Side-chain substitutions in a nanobody designed against RPB7

The target was subunit RPB7 of DNA-directed RNA polymerase II, with the sequence: MSRDIVIHPKYLGPQLNQFIQRRLLLEVEGKCDGVYGFIIAVTTIDHIGLGKITVGQGFVSYPLNFKAVVFRPFKGEVLDAVVEKVNNVGIFAQAGPLMCFISRYNIPDTIQFDPSGGQPCYKSQNEESVIKEGDAIRLRLINIRVELNEISAAATIREDYLGKL

The starting binder was a 116-residue nanobody, numbered sequentially rather than by an antibody scheme: EVQLVESGGGQVETGGSLRLSCQASGSTSSIYTMAWFRQRPGKEREFVATIFVFIGRATYGSSVKGRFTISRDNAKSTVYLQMNSLKPEDTAVYYCYAQLRRSSSWGQGTQVTVSS

Backbone model:
């Protein structure tokens, strides 16, 4: 993978490589790339190229080549996620860097939306299963949406091994 | 926002073992990756190991592969680094790192010294 890293002139000095490397981590880790997926952690910096001074500002641009651990979601994967939001259309859950949406049609019929009380939730008739904001759930990806700098997914909890953990 | 506290560092002989711990506190449910980095004397910070919280997969730096094992205890929000067959070149400050959706957090570091 490659990135151009821009450094303010005040960081030019004996610790320049440390600043360049730290800057790479801040710019790429936790970001989504439509080709590679979510960049989780940089593992190796293969090359730091020669700096190029930008016109008018005096900043220095360094081309870097690096390797990283990535997460690319695939249809059919089973992931653990944290519920971010619950409403009458479904459950929004975060599986690592991936935002997942579980529509109400992908929630078992035995678990219904309950807007009453202090916190909206999906709960079973006997209240043995309650899914609300902050809960851990296991879901399966059923559709992946890829945009330029964003990946999201639709998911289901309709199977016996899925749902609240 | 999370806080990370490392422990388990110390002095050990070549060929020995140590187990580092990193306890996370605060908004720990938003953490999706935890990792260890180290900085050896006079060297740049280097990647040691990472574990994906949401899938349980681990990845290692080439210099520690086969000797170090990263694991986690979700109930305690704690990540461990088991370091075996230690060498003098493993002497470093070891830093815990957590990746959240829109932020990251570093621990203060714990010193590991491997004597000849």
């Amino acid at each position: 993978m490659s990135r151009d890293i821009v450094i303010h002139p005040k960081y030019l000095g004996p610790q320049l490589n440390q600043f360049i490397q730290r800057r790479l981590l801040l710019e790429v880790e936790g970001k989504c790339d439509g080709v590679y997926g979510f960049i989780i952690a940089v593992t190796t910096i293969d090359h730091i190229g020669l700096g190029k001074i930008t016109v008018g500002q005096g900043f220095v641009s360094y081309p870097l080549n690096f390797k990283a651990v990535v997460f690319r979601p695939f249809k059919g994967e089973v992931l653990d996620a944290v519920v971010e939001k619950v409403n009458n259309v479904g459950i929004f859950a975060q599986a690592g860097p991936l935002m997942c949406f579980i529509s109400r049609y992908n929630i078992p019929d035995t678990i219904q939306f309950d807007p009453s009380g202090g916190q909206p939730c999906y709960k079973s008739q006997n209240e043995e299963s309650v899914i609300k904001e902050g809960d851990a759930i296991r879901l399966r990806l059923i559709n992946i949406r890829v945009e330029l700098n964003e990946i999201s997914a639709a998911a289901t909890i309709r199977e016996d091994y899925l749902g609240k953990l | 926002e999370v806080q990370l506290v490392e422990s388990g560092g110390g002095q050990v002989e070549t060929g020995g073992s140590l187990r580092l711990s990193c306890q996370a506190s605060g908004s720990t449910s938003s953490i999706y990756t935890m990792a260890w980095f180290r900085q050896r004397p006079g060297k740049e910070r280097e990647f040691v190991a990472t574990i994906f919280v949401f899938i349980g997969r681990a990845t290692y730096g080439s210099s520690v592969k086969g000797r170090f094992t990263i694991s986690r205890d979700n109930a305690k929000s704690t990540v461990y680094l088991q370091m075996n067959s230690l060498k003098p070149e493993d002497t470093a400050v070891y830093y815990c790192y957590a990746q959240l959706r829109r932020s990251s957090s570093w621990g203060q570091g714990t010193q590991v010294t491997v004597s000849s």

The site on the target comprised helix residues L25 and L26, loop residues E29, G96 and P97, and strand residues I40 to T43, V69 to F71, E77, L79, D80 and A95. All structures and outcomes here came from prediction, not measurement, and real binding may differ. Each variant was compared with the template, the best design up to that point, which was initially the starting nanobody.

F54R+I55S, in CDR2, gave a predicted loss. Both substitutions exchanged hydrophobic side chains for polar ones, but neither this variant nor the starting design could be placed on the target with confidence, so contacts offered no explanation.

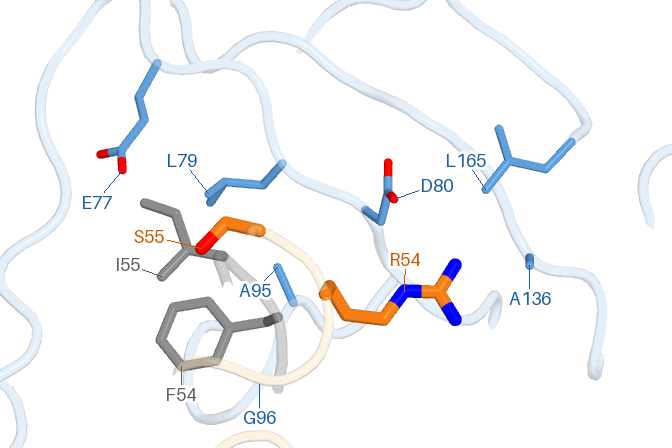
F54R+I55S is shown with target E77, L79, D80 and A95, with old side chains in gray, new ones in orange and target residues in blue. Only one of the repeated predictions is pictured each time, with dashes for its possible hydrogen bonds; the text goes by what most predictions agree on, which may be fewer bonds.

Y97R+R101K, in CDR3, produced a large predicted gain and became the template. The nanobody now had a defined pose, in which R97 formed a salt bridge with target E29, while K101 only grazed target E29 and G30. Pairing a positive charge with this glutamate plausibly fixed the orientation, although the substitutions were not tested separately.

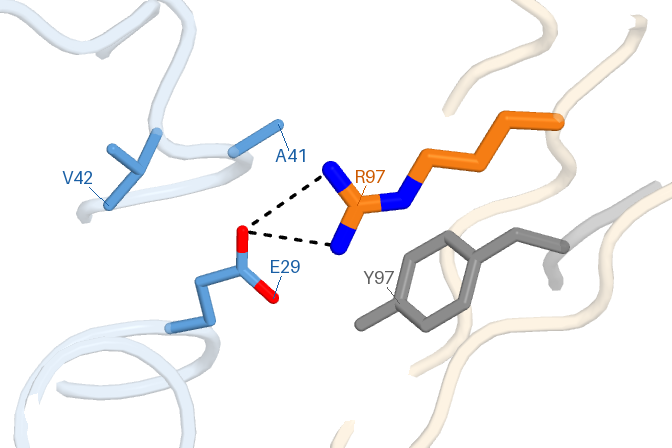
Y97R is shown with target E29, A41 and V42.

With Y32W+T33V+R97S, predicted affinity was far lower, and no reliable pose remained. In the template's CDR1, Y32 had rested against target G96 and P97, and T33 against target I40. Serine could not replace the salt bridge from R97, and the bulkier tryptophan may also have fitted poorly against the target loop.

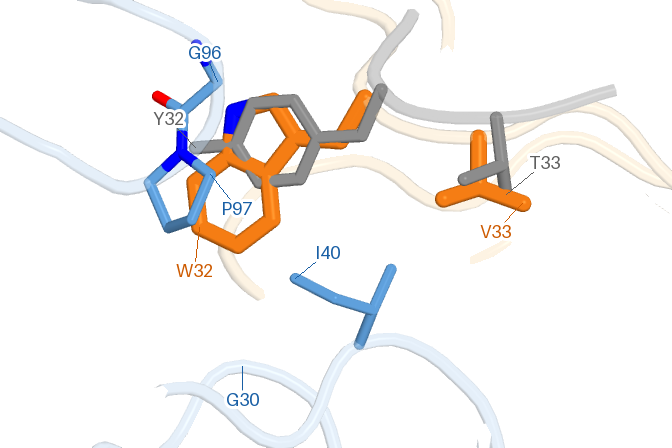
Y32W and T33V are shown with target G30, I40, G96 and P97.

Y32G+Q99R was predicted to impair binding. In CDR3, Q99 had lain against target I40, whereas R99 formed a salt bridge with target E29. Binder T59 also reached target V69, and R97 hydrogen-bonded to the backbone of target I40. Glycine, however, kept only a faint touch on target G96, and losing the tyrosine's cover of that loop may have outweighed the additions.

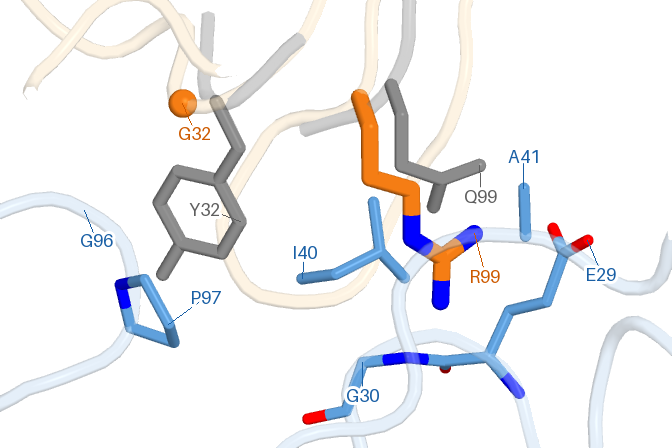
Q99R and Y32G are shown with target E29, I40, G96 and P97.

A large predicted loss followed R97L+K101I, and the pose became uncertain. Both of these basic CDR3 residues had faced target E29, and their aliphatic replacements could neither balance its charge nor hydrogen-bond to it. Since K101 had made little contact, the lost R97 salt bridge seemed the likelier cause.

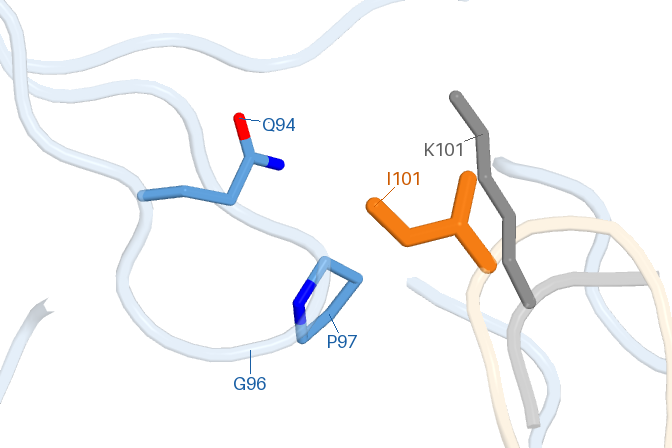
K101I is shown with target Q94, G96 and P97.

F54R+Q99M+L100G was predicted to diminish binding greatly, leaving no dependable pose. The F54 ring had sat against target F71, A95, G96 and P97, while its backbone hydrogen-bonded to that of target D80. A charged arginine would be expected to suit this nonpolar patch poorly. Q99 had touched target I40 and L100 had no consistent partner, but their share in the result was unknown.

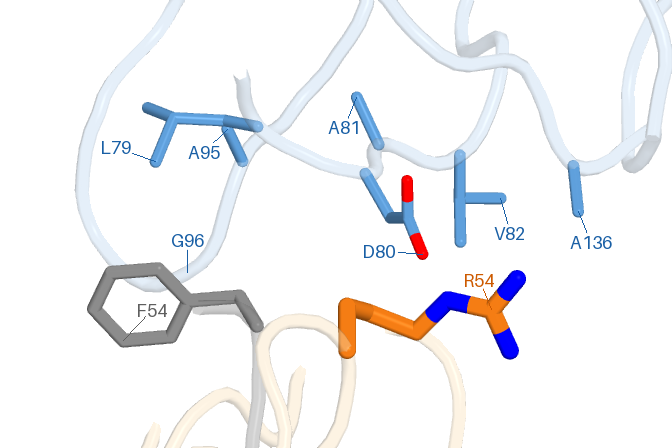
F54R is shown with target L79, D80, A95 and G96.

Predicted affinity was also much lower for Y32S+F54L+R97T, which could not be positioned reliably. It removed both aromatic rings lying against target G96 and P97, together with the salt bridge to target E29. Leucine kept position 54 hydrophobic, but with so much changed its suitability could not be judged.

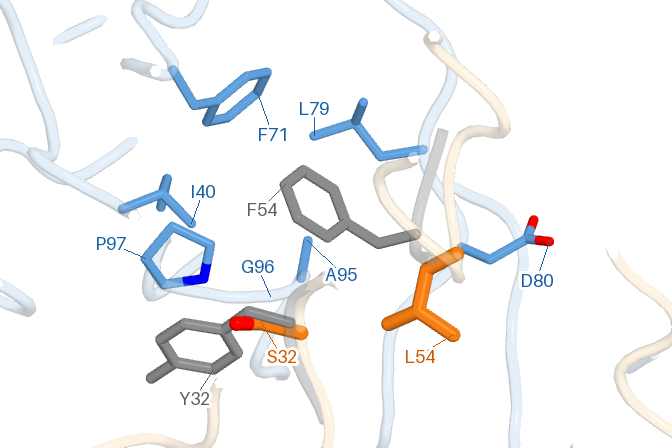
F54L and Y32S, with the variant laid onto the earlier design's pose, are shown with target I40, F71, G96 and P97.

F54Y+R57F, in CDR2, brought a large predicted loss and no settled pose. Tyrosine retained the ring at 54 but added a hydroxyl, which may have been costly to bury beside target F71 and A95. Phenylalanine removed the salt bridge between binder R57 and target E77. Either change could have been responsible.

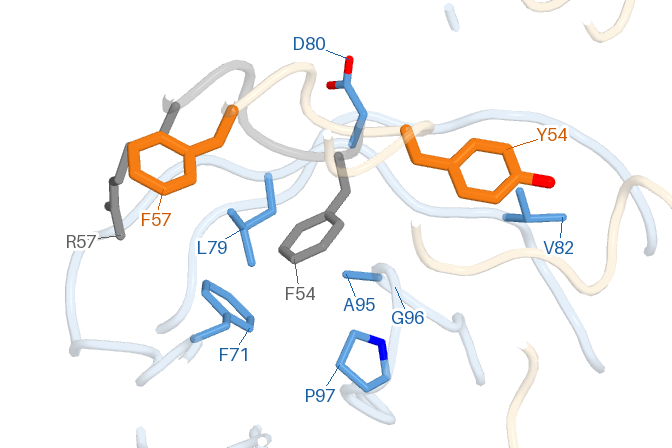
F54Y and R57F are shown with target F71, L79, A95 and P97.

F52V+F54R+R57Y was predicted to impair binding severely, and the pose again became unreliable. In CDR2, F52 had covered target I40, V69, V70 and F71. The variant shrank this side chain, put a charge in place of the F54 ring and gave up the pairing with target E77, which together probably left the loop with little hold.

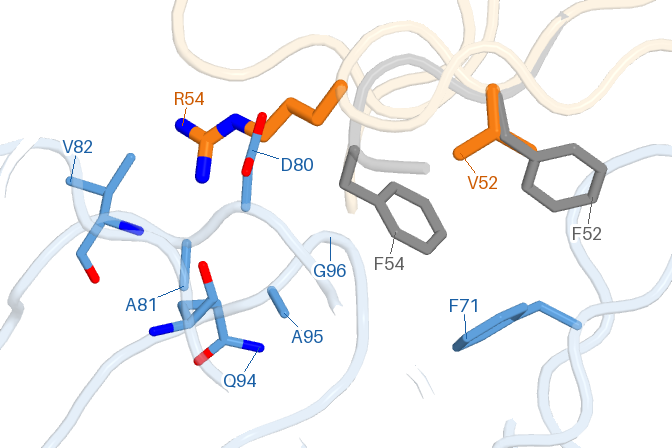
F54R and F52V, with the variant laid onto the earlier design's pose, are shown with target F71, D80, A95 and G96.

For Y32L+T50M, predicted affinity was lower. In CDR2, M50 met target V69 just as threonine had, without finding new partners. L32 touched target I40 and G96 but no longer P97. Losing the favorable stacking of an aromatic ring on proline may have contributed, though the longer methionine could also have carried a cost.

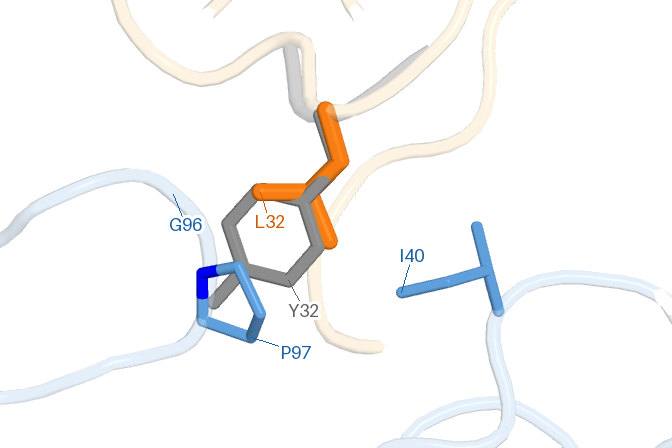
Y32L is shown with target I40, G96 and P97.

F52I+L100G was predicted to improve binding and was carried forward as the template. Of the phenylalanine's partners, I52 retained only target V69. Binder I55 gained contact with target F71, Q99 left target I40, and position 100 still had no regular partner. The contacts did not readily explain the gain, though a smaller residue at 52 may have let CDR2 settle better.

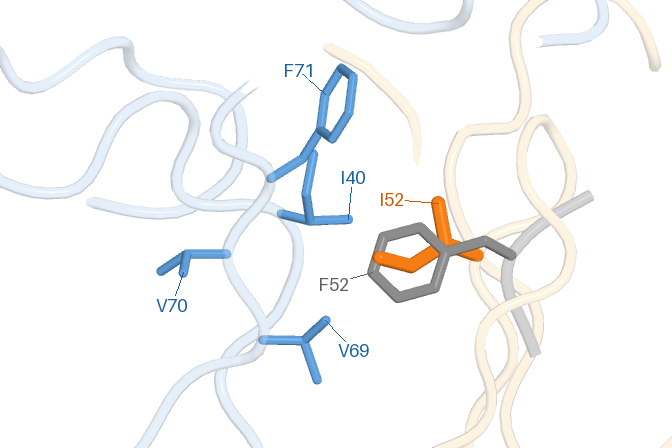
F52I is shown with target I40, V69, V70 and F71.

F54R+R97Y caused a large predicted loss, with no trustworthy pose. It placed a charge where F54 had met the nonpolar patch around target F71 and A95, and a neutral ring where R97 had paired with target E29. Both changes appeared to work against the local chemistry.

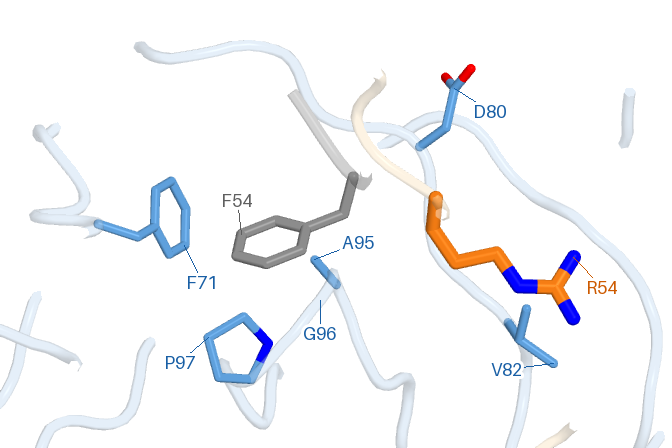
F54R is shown with target F71, D80, A95, G96 and P97.

T33Y+F54K+I55M was predicted to diminish binding, and the pose shifted. Y33 added target P97 to the threonine's contact with I40, and M55 added target A95 to the isoleucine's contacts with F71 and L79. K54, however, left the phenylalanine's patch for target V82. Binder F47 and T50 gained contacts, while Y32 lost target I40 and I52 lost target V69. The rearrangement suggested that the F54 ring had helped hold the nanobody in register.

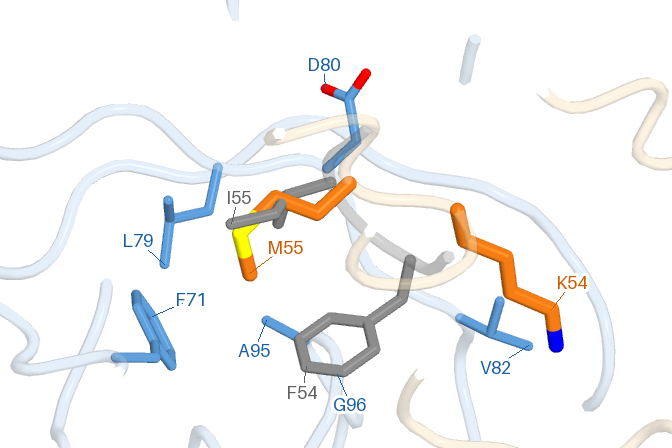
F54K and I55M, with the old binder laid onto the new pose, are shown with target F71, L79, V82 and A95.

Y32N+T33Y+G100P yielded a predicted gain and became the template. N32 only brushed target I40, G96 and P97, where tyrosine had been in close contact. Y33 hydrogen-bonded to target E29 and lay against E29, I40 and A41, whereas threonine had reached only I40. Binder I52 and F54 also gained target I40, and T59 gained target V69. Tyrosine's ring and hydroxyl plausibly suited this boundary between nonpolar and acidic surface, offsetting the smaller residue at 32. P100 made no lasting contact but may have stiffened CDR3, and no single substitution could be credited.

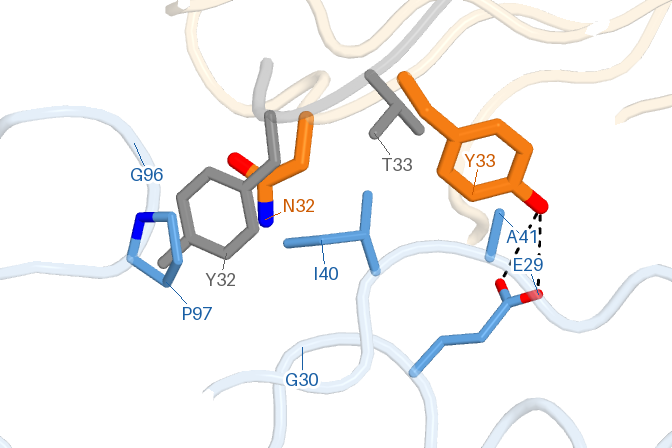
T33Y and Y32N are shown with target E29, I40, A41, G96 and P97.

With F54T+S104Y, predicted affinity was lower and the pose moved. In CDR3, S104 had lacked a steady partner, while Y104 hydrogen-bonded to target E29 and the backbone of target L25. T54, though, touched only target A81, abandoning I40, F71 and A95 to P97. Binder Y33 exchanged target E29 and A41 for P97, and F47 reached target A41 and V69. The new contacts apparently did not make up for those lost by F54 and Y33.

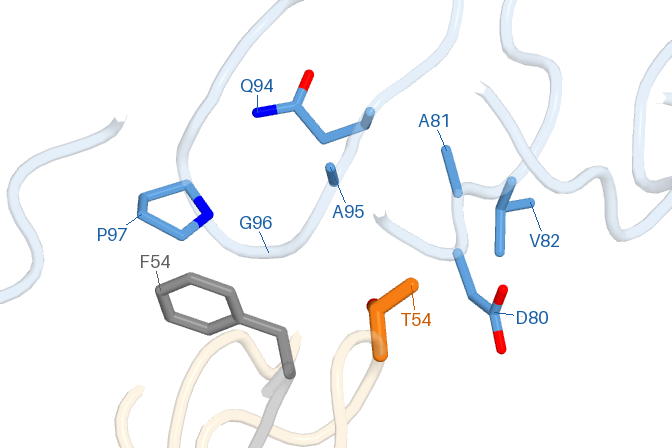
F54T is shown with target D80, A81, A95, G96 and P97.

The best design overall carried Y32N+T33Y+F52I+Y97R+L100P+R101K relative to the start. It showed a large predicted gain over that design, with a moderately confident interface, and had the sequence: EVQLVESGGGQVETGGSLRLSCQASGSTSSINYMAWFRQRPGKEREFVATIIVFIGRATYGSSVKGRFTISRDNAKSTVYLQMNSLKPEDTAVYYCRAQPKRSSSWGQGTQVTVSS

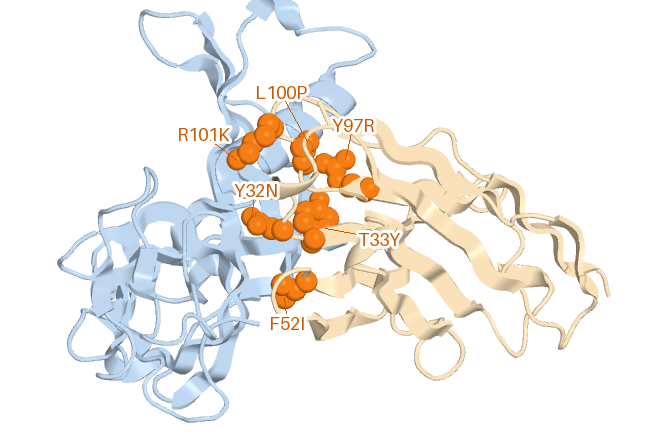
The whole final complex is shown with the target in pale blue, the binder in pale orange and the side chains that differ from the start as orange spheres.

The predictions favored a binder that covered the target's nonpolar surface and offered polar partners to E29. CDR2 supplied most of the hydrophobic contact, with phenylalanine at 54 against target I40, F71 and A95 to P97, and isoleucines at 52 and 55 against target I40, V69 and F71. Binder T59 also touched target V69, and framework residues F37 and F47 met target T43. With F54 in place, tyrosine at 33 was favored for spanning target E29, I40 and A41, while Q99 lay alongside E29. Arginine at 97 was favored too, although its salt bridge was not among the final design's contacts.

The predictions argued most consistently against replacing F54 or R97: every variant that did so fared worse, though always with other substitutions present. Replacing R57 with an aromatic residue also accompanied predicted losses. Position 32 accepted asparagine in the variant that introduced Y33, and position 100 needed no target contact. Additional bonds to target E29 brought no predicted benefit in variants that also gave up contact around target G96 and P97.